Target, a glutathione S-transferase from jawed vertebrates: MPPYTIVYFPVRGRCEALRMLLADQGQSWKEEVVTGETWQQGSLKASCLYGQLPKFQDGDFTLYQSNAMLRHLGRSFGLYGKDQREAALVDVVNDGVEDLRCKYVSLIYTNYEAGKDDYVKALPGQLKPFETLLSQNQGGQAFIVGNQISFADYNLLDLLLIHEVLAPGCLKAFPLLSAYVARLSARPKLKAFLASPEHVNRPINGNGKQ

Starting design, a 69-residue minibinder: SEDEILEKAARLLVQGRYDELDRLYEENEEFFREHFRRFRGNESYARRRLSDEEFYRLLKDYVDYLMSQ

The starting binder meets the target in two main areas. Its first helix lies against target Thr110, Asn111 and Tyr112, near Lys209. Its C-terminal end, Tyr65 to Gln69, sits among the target's aromatic Tyr8, Phe9, Trp39 and Tyr109. All structures and binding effects here, however plausible, are computed rather than measured.

## Candidate 1: S68Q

As for S68Q, the binder ends up with far better predicted binding. Its Ser68, in helix 4, touches target Gln52 and makes a backbone hydrogen bond to Tyr8. Glutamine keeps that bond, rests against target Phe9 and Trp39, and hydrogen-bonds to the backbone of Leu53. Its extra reach and amide tip probably explain the gain. The mutation is kept.

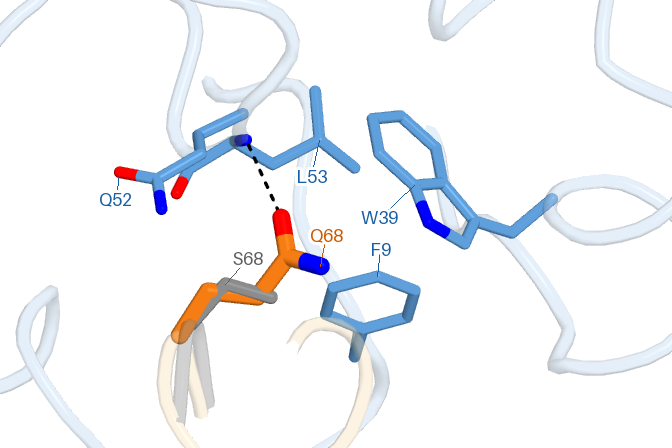
S68Q, with the old side chain gray, the new one orange, and target Phe9, Trp39, Gln52 and Leu53 blue. These views use one predicted model apiece and draw its polar contacts as dashes; the discussion ignores those that don't recur across predictions.

## Candidate 2: R57E

It would seem that R57E leaves predicted affinity lower than in the best design so far. Neither side chain at this helix 4 position makes lasting contact with the target, so the contacts offer no direct explanation. Arginine stays.

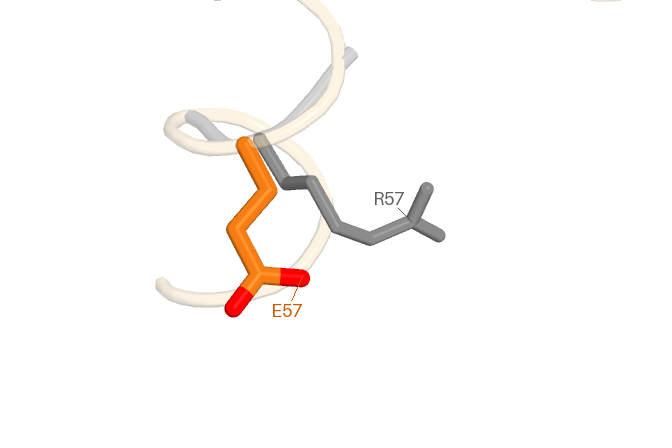
R57E, with no target residue near enough to draw.

## Candidate 3: V14Q/R40Y

With V14Q/R40Y, the binder is predicted to hold the target far less firmly. Position 14, in helix 1, only grazes target Thr110 before and after. In helix 2, tyrosine keeps arginine's contact with target Gln40 but loses the hydrogen bond. This candidate alone cannot separate the two effects, and the pair is dropped.

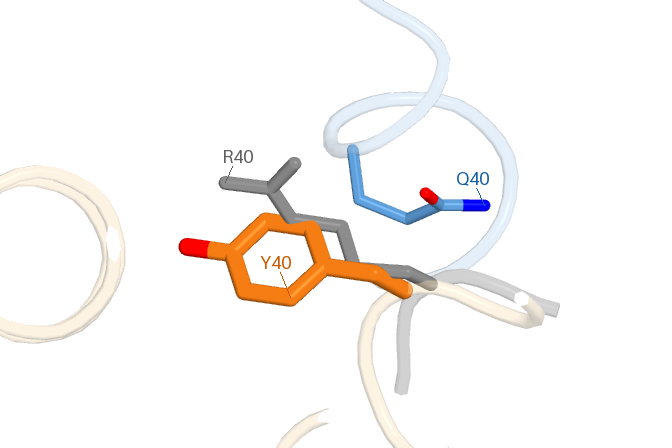
R40Y beside target Gln40.

## Candidate 4: Q68R

In the event of Q68R, affinity is expected to fall sharply. Binder Gln68 fits against target Phe9 and Trp39 and bonds to Leu53, whereas the arginine version cannot be placed reliably. A longer, charged side chain may not fit this spot. Glutamine stays.

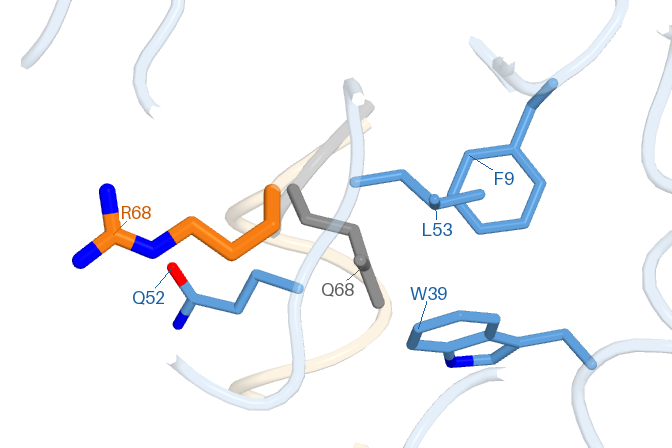
Q68R with target Phe9, Trp39, Gln52 and Leu53.

## Candidate 5: A10V

Carrying A10V, the binder is predicted to bind worse than the best design so far. Both side chains touch target Thr110 from helix 1, but nearby binder Glu7 loses contacts with target Tyr112 and Glu113. The branched valine may nudge the helix out of position, and it is not kept.

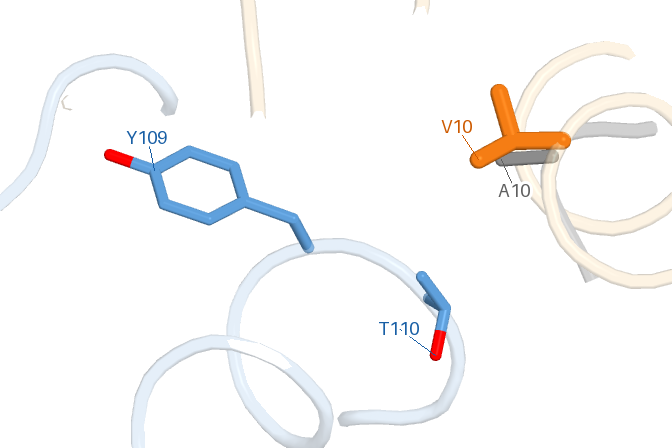
A10V with target Tyr109 and Thr110.

## Candidate 6: E7L/M67I

As for E7L/M67I, predicted binding ends up far worse. Binder Glu7 hydrogen-bonds to the backbone of target Tyr112 and Glu113 and pairs with Lys209, while binder Met67 lies against target Val105 and Tyr109. Neither replacement has a dependable modelled position. Leucine cannot make glutamate's polar bonds, but either mutation could be responsible, and both are dropped.

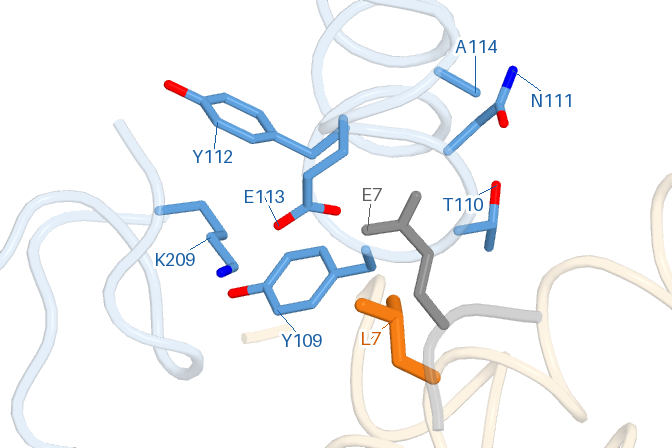
E7L with target Tyr109 through Ala114 and Lys209.

## Candidate 7: R40Y

It would seem that R40Y alone leaves predicted affinity higher. Tyrosine rests against target Gln40 without arginine's hydrogen bond, perhaps because a flat ring suits that surface. Elsewhere, the salt bridge to target Lys209 passes from binder Glu7 to Asp3. R40Y is kept, and its result points to V14Q as the liability in candidate 3.

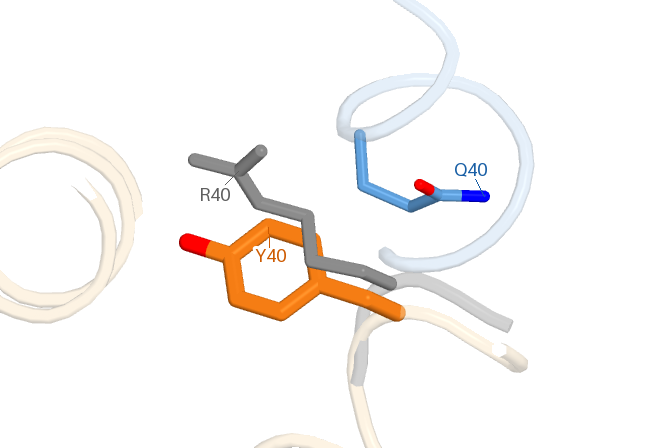
R40Y next to target Gln40.

## Candidate 8: D3E/L66M

With D3E/L66M, the modelled binder holds the target about as firmly as before. Glutamate in helix 1 preserves the salt bridge to target Lys209, and methionine in helix 4 covers target Tyr109 as leucine does. A new salt bridge from binder Asp61 to target Lys45 brings no evident net benefit. Neither mutation is kept.

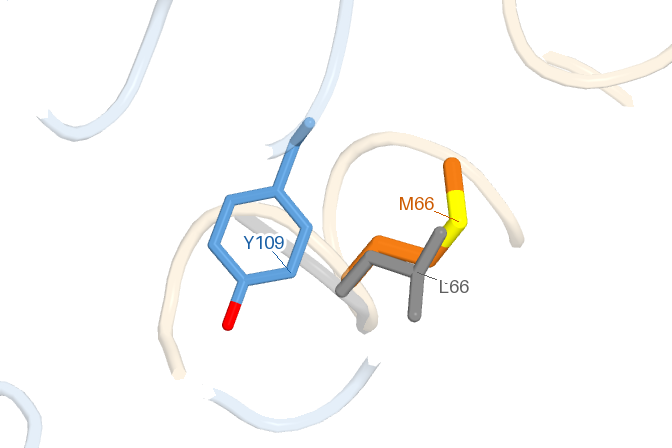
L66M beside target Tyr109.

## Candidate 9: F39V/E43P/A46G/Y65F

In the event of F39V/E43P/A46G/Y65F, affinity is expected to stay about the same. Binder Phe65 touches target Phe9, Gly36 and Trp39 just as tyrosine does, suggesting that the ring matters more than the hydroxyl. Binder Val39 still reaches target Gln40 but loses Gly36. Positions 43 and 46, in helix 3, have no stable contact either way. The set is dropped.

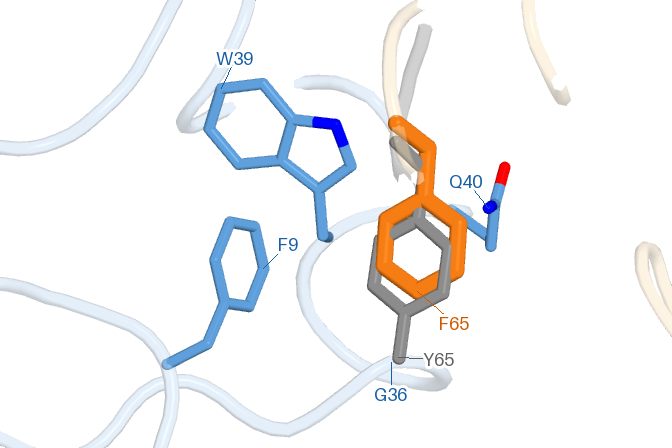
Y65F with target Phe9, Gly36, Trp39 and Gln40.

## Candidate 10: E7Q/G41K/S44E/A46G

Carrying E7Q/G41K/S44E/A46G, the binder is predicted to bind better than the best design so far. Its Glu7 bonds to the backbone of target Tyr112 and Glu113, whereas glutamine bonds to that of Ile108, Asn111 and Tyr112. An amide can donate as well as accept hydrogen bonds, which may suit this exposed backbone, and it brings no negative charge near target Glu113.

Lys41, in a binder loop, adds a contact with target Glu37 that glycine lacks, while positions 44 and 46 stay off the interface. No single mutation can be credited, and all four are carried forward.

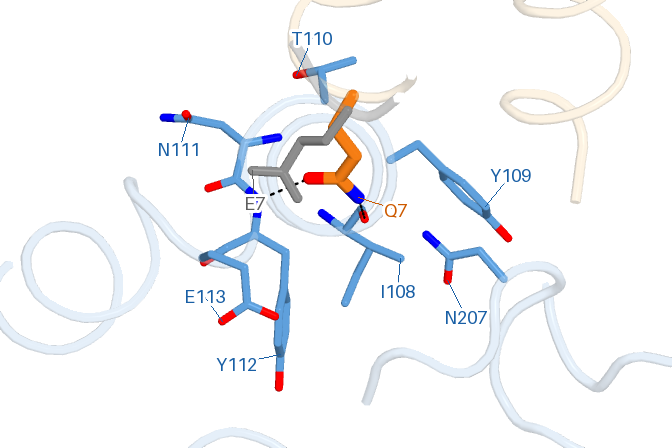
E7Q with target Ile108 through Glu113 and Asn207.

## Candidate 11: R57E

As for R57E on this newer background, predicted binding ends up about as good as before. Again neither residue engages the target. The contrast with candidate 2 suggests that the effect depends on the rest of the binder. Arginine stays.

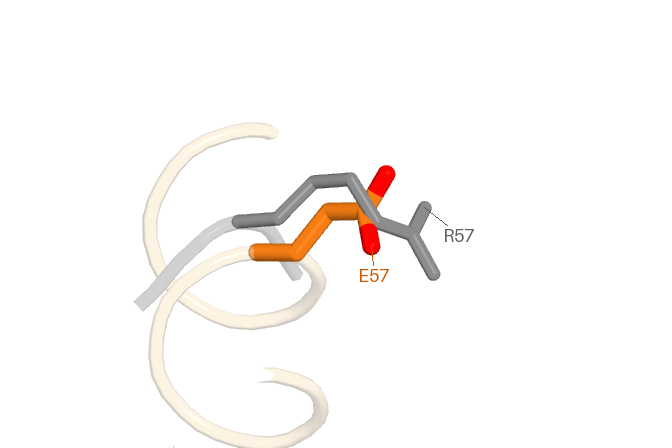
R57E, with no target residue within drawing range.

## Candidate 12: Y56E

It would seem that Y56E leaves computed affinity roughly where it was. Neither the ring nor the acid at this helix 4 position has a steady partner on the target, which may explain the tolerance. The mutation is not kept.

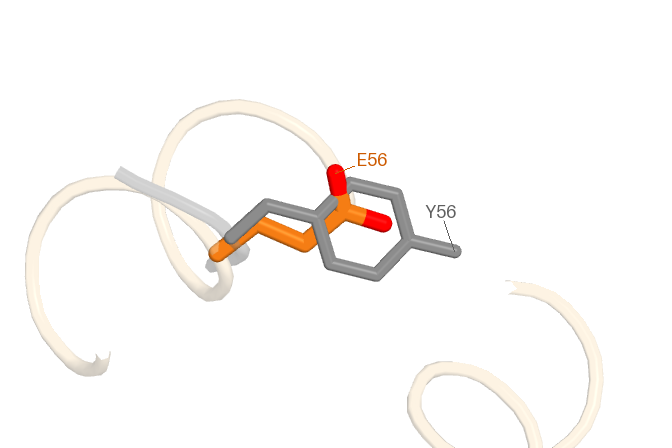
Y56E, with no target residue close enough to show.

## Candidate 13: R23E/H35L

With R23E/H35L, the binder is predicted to hold the target more firmly. Both helix 2 positions lack lasting target contacts before and after. Elsewhere, binder Asp3 settles against target Lys209, and binder Gln7 against target Tyr112. The benefit may be indirect, but its source is unclear. Both mutations are kept.

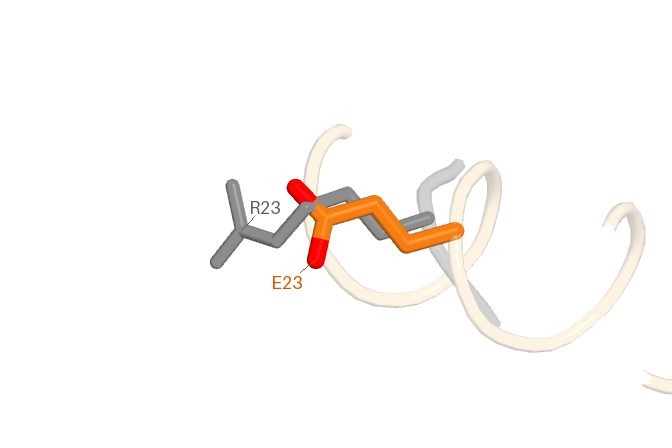
R23E, with no target residue near enough to appear.

## Candidate 14: Q69R

In the event of Q69R, affinity is expected to drop steeply. The binder's terminal Gln69 touches target Phe9 and Gly206, and its backbone bonds to Tyr8. Arginine instead meets target Gln52 and forms a backbone-to-backbone bond with Leu53. Helix 1 also loses contacts, suggesting that the whole binder shifts. Glutamine stays.

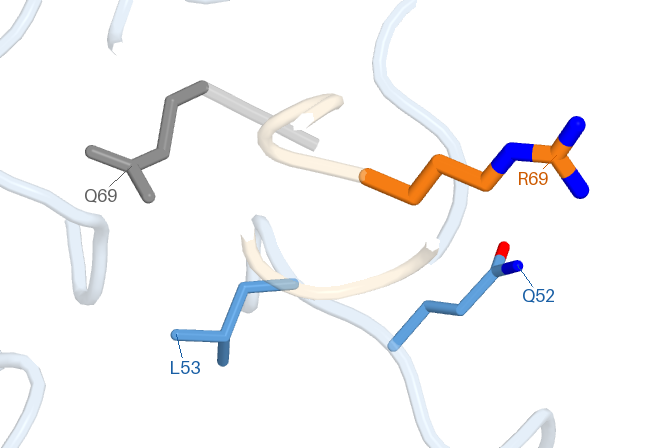
Q69R with target Gln52 and Leu53, the old binder laid onto the new pose.

## Candidate 15: A10G/Q69I

Carrying A10G/Q69I, the binder is predicted to bind far worse than the best design so far. Glycine gives up most of alanine's contact with target Thr110. Isoleucine still touches target Phe9 and Gly206 and adds Tyr109, but its backbone bond moves from Tyr8 to Tyr109. Either change could be costly, and both are dropped.

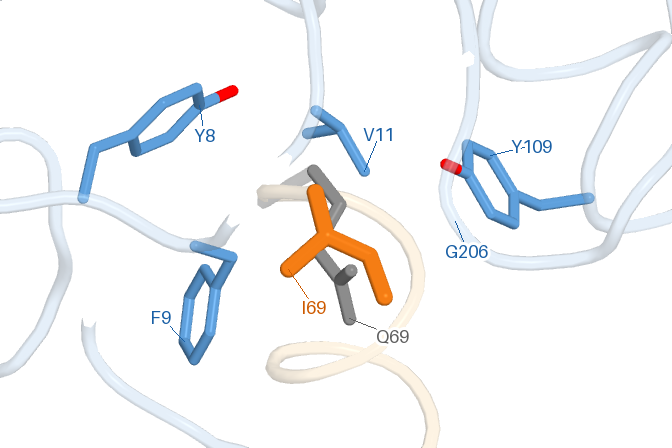
Q69I with target Tyr8, Phe9, Val11, Tyr109 and Gly206.

## Candidate 16: Y40K

As for Y40K, the binder ends up with worse predicted binding. Its Tyr40 by now only brushes target Gln40, as does lysine. Binder Lys41 gains a salt bridge to target Glu37, but binder Asp3, Glu4 and Phe39 lose packing. The ring may help seat the binder in a way that flexible lysine and arginine do not. Tyrosine stays.

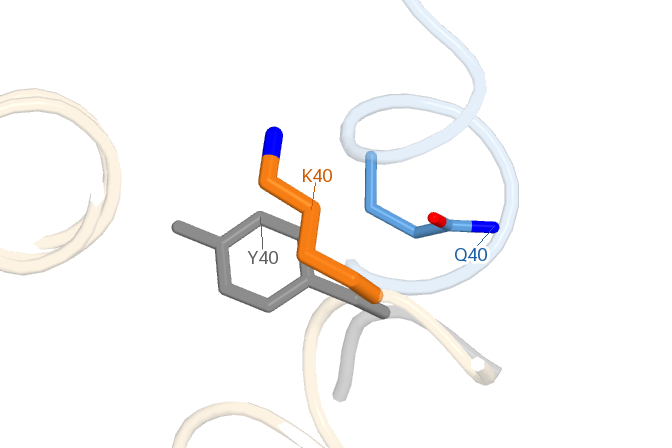
Y40K beside target Gln40.

## The resulting design

Candidate 13 is the best overall: SEDEILQKAARLLVQGRYDELDELYEENEEFFRELFRRFYKNEEYGRRRLSDEEFYRLLKDYVDYLMQQ

It carries E7Q/R23E/H35L/R40Y/G41K/S44E/A46G/S68Q. Its interface is modelled with confidence, and its predicted binding is far better than the starting design's.

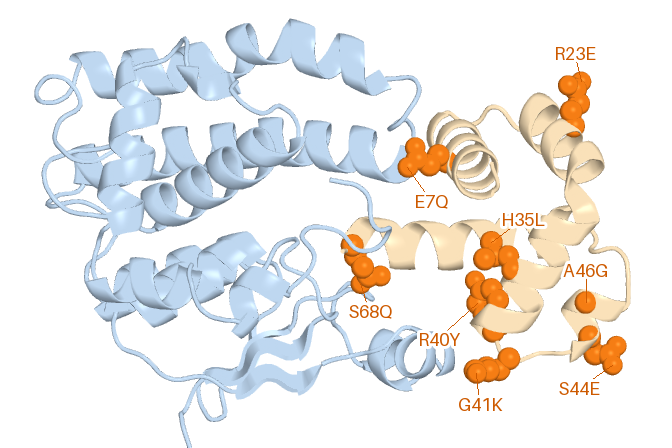
The final complex, with the target pale blue, the binder pale orange, and side chains that differ from the start as orange spheres.

## What this target wants

At the binder's C-terminus, the predictions favor glutamine at 68, reaching target Phe9, Trp39 and the Leu53 backbone, and glutamine at 69, beside target Phe9 and Gly206. Arginine is strongly disfavored at both. Nearby, either tyrosine or phenylalanine appears to serve at binder position 65, while hydrophobic side chains at 66 and 67 cover target Tyr109.

In helix 1, the favored design offers an amide at 7 to the target backbone, an acid at 3 to target Lys209, and arginine at 11 to target Thr110 and Asn111. Alanine is preferred to valine at binder position 10, and glutamine at 14 appears best avoided. In helix 2, the predictions favor tyrosine over arginine or lysine at 40, next to target Gln40.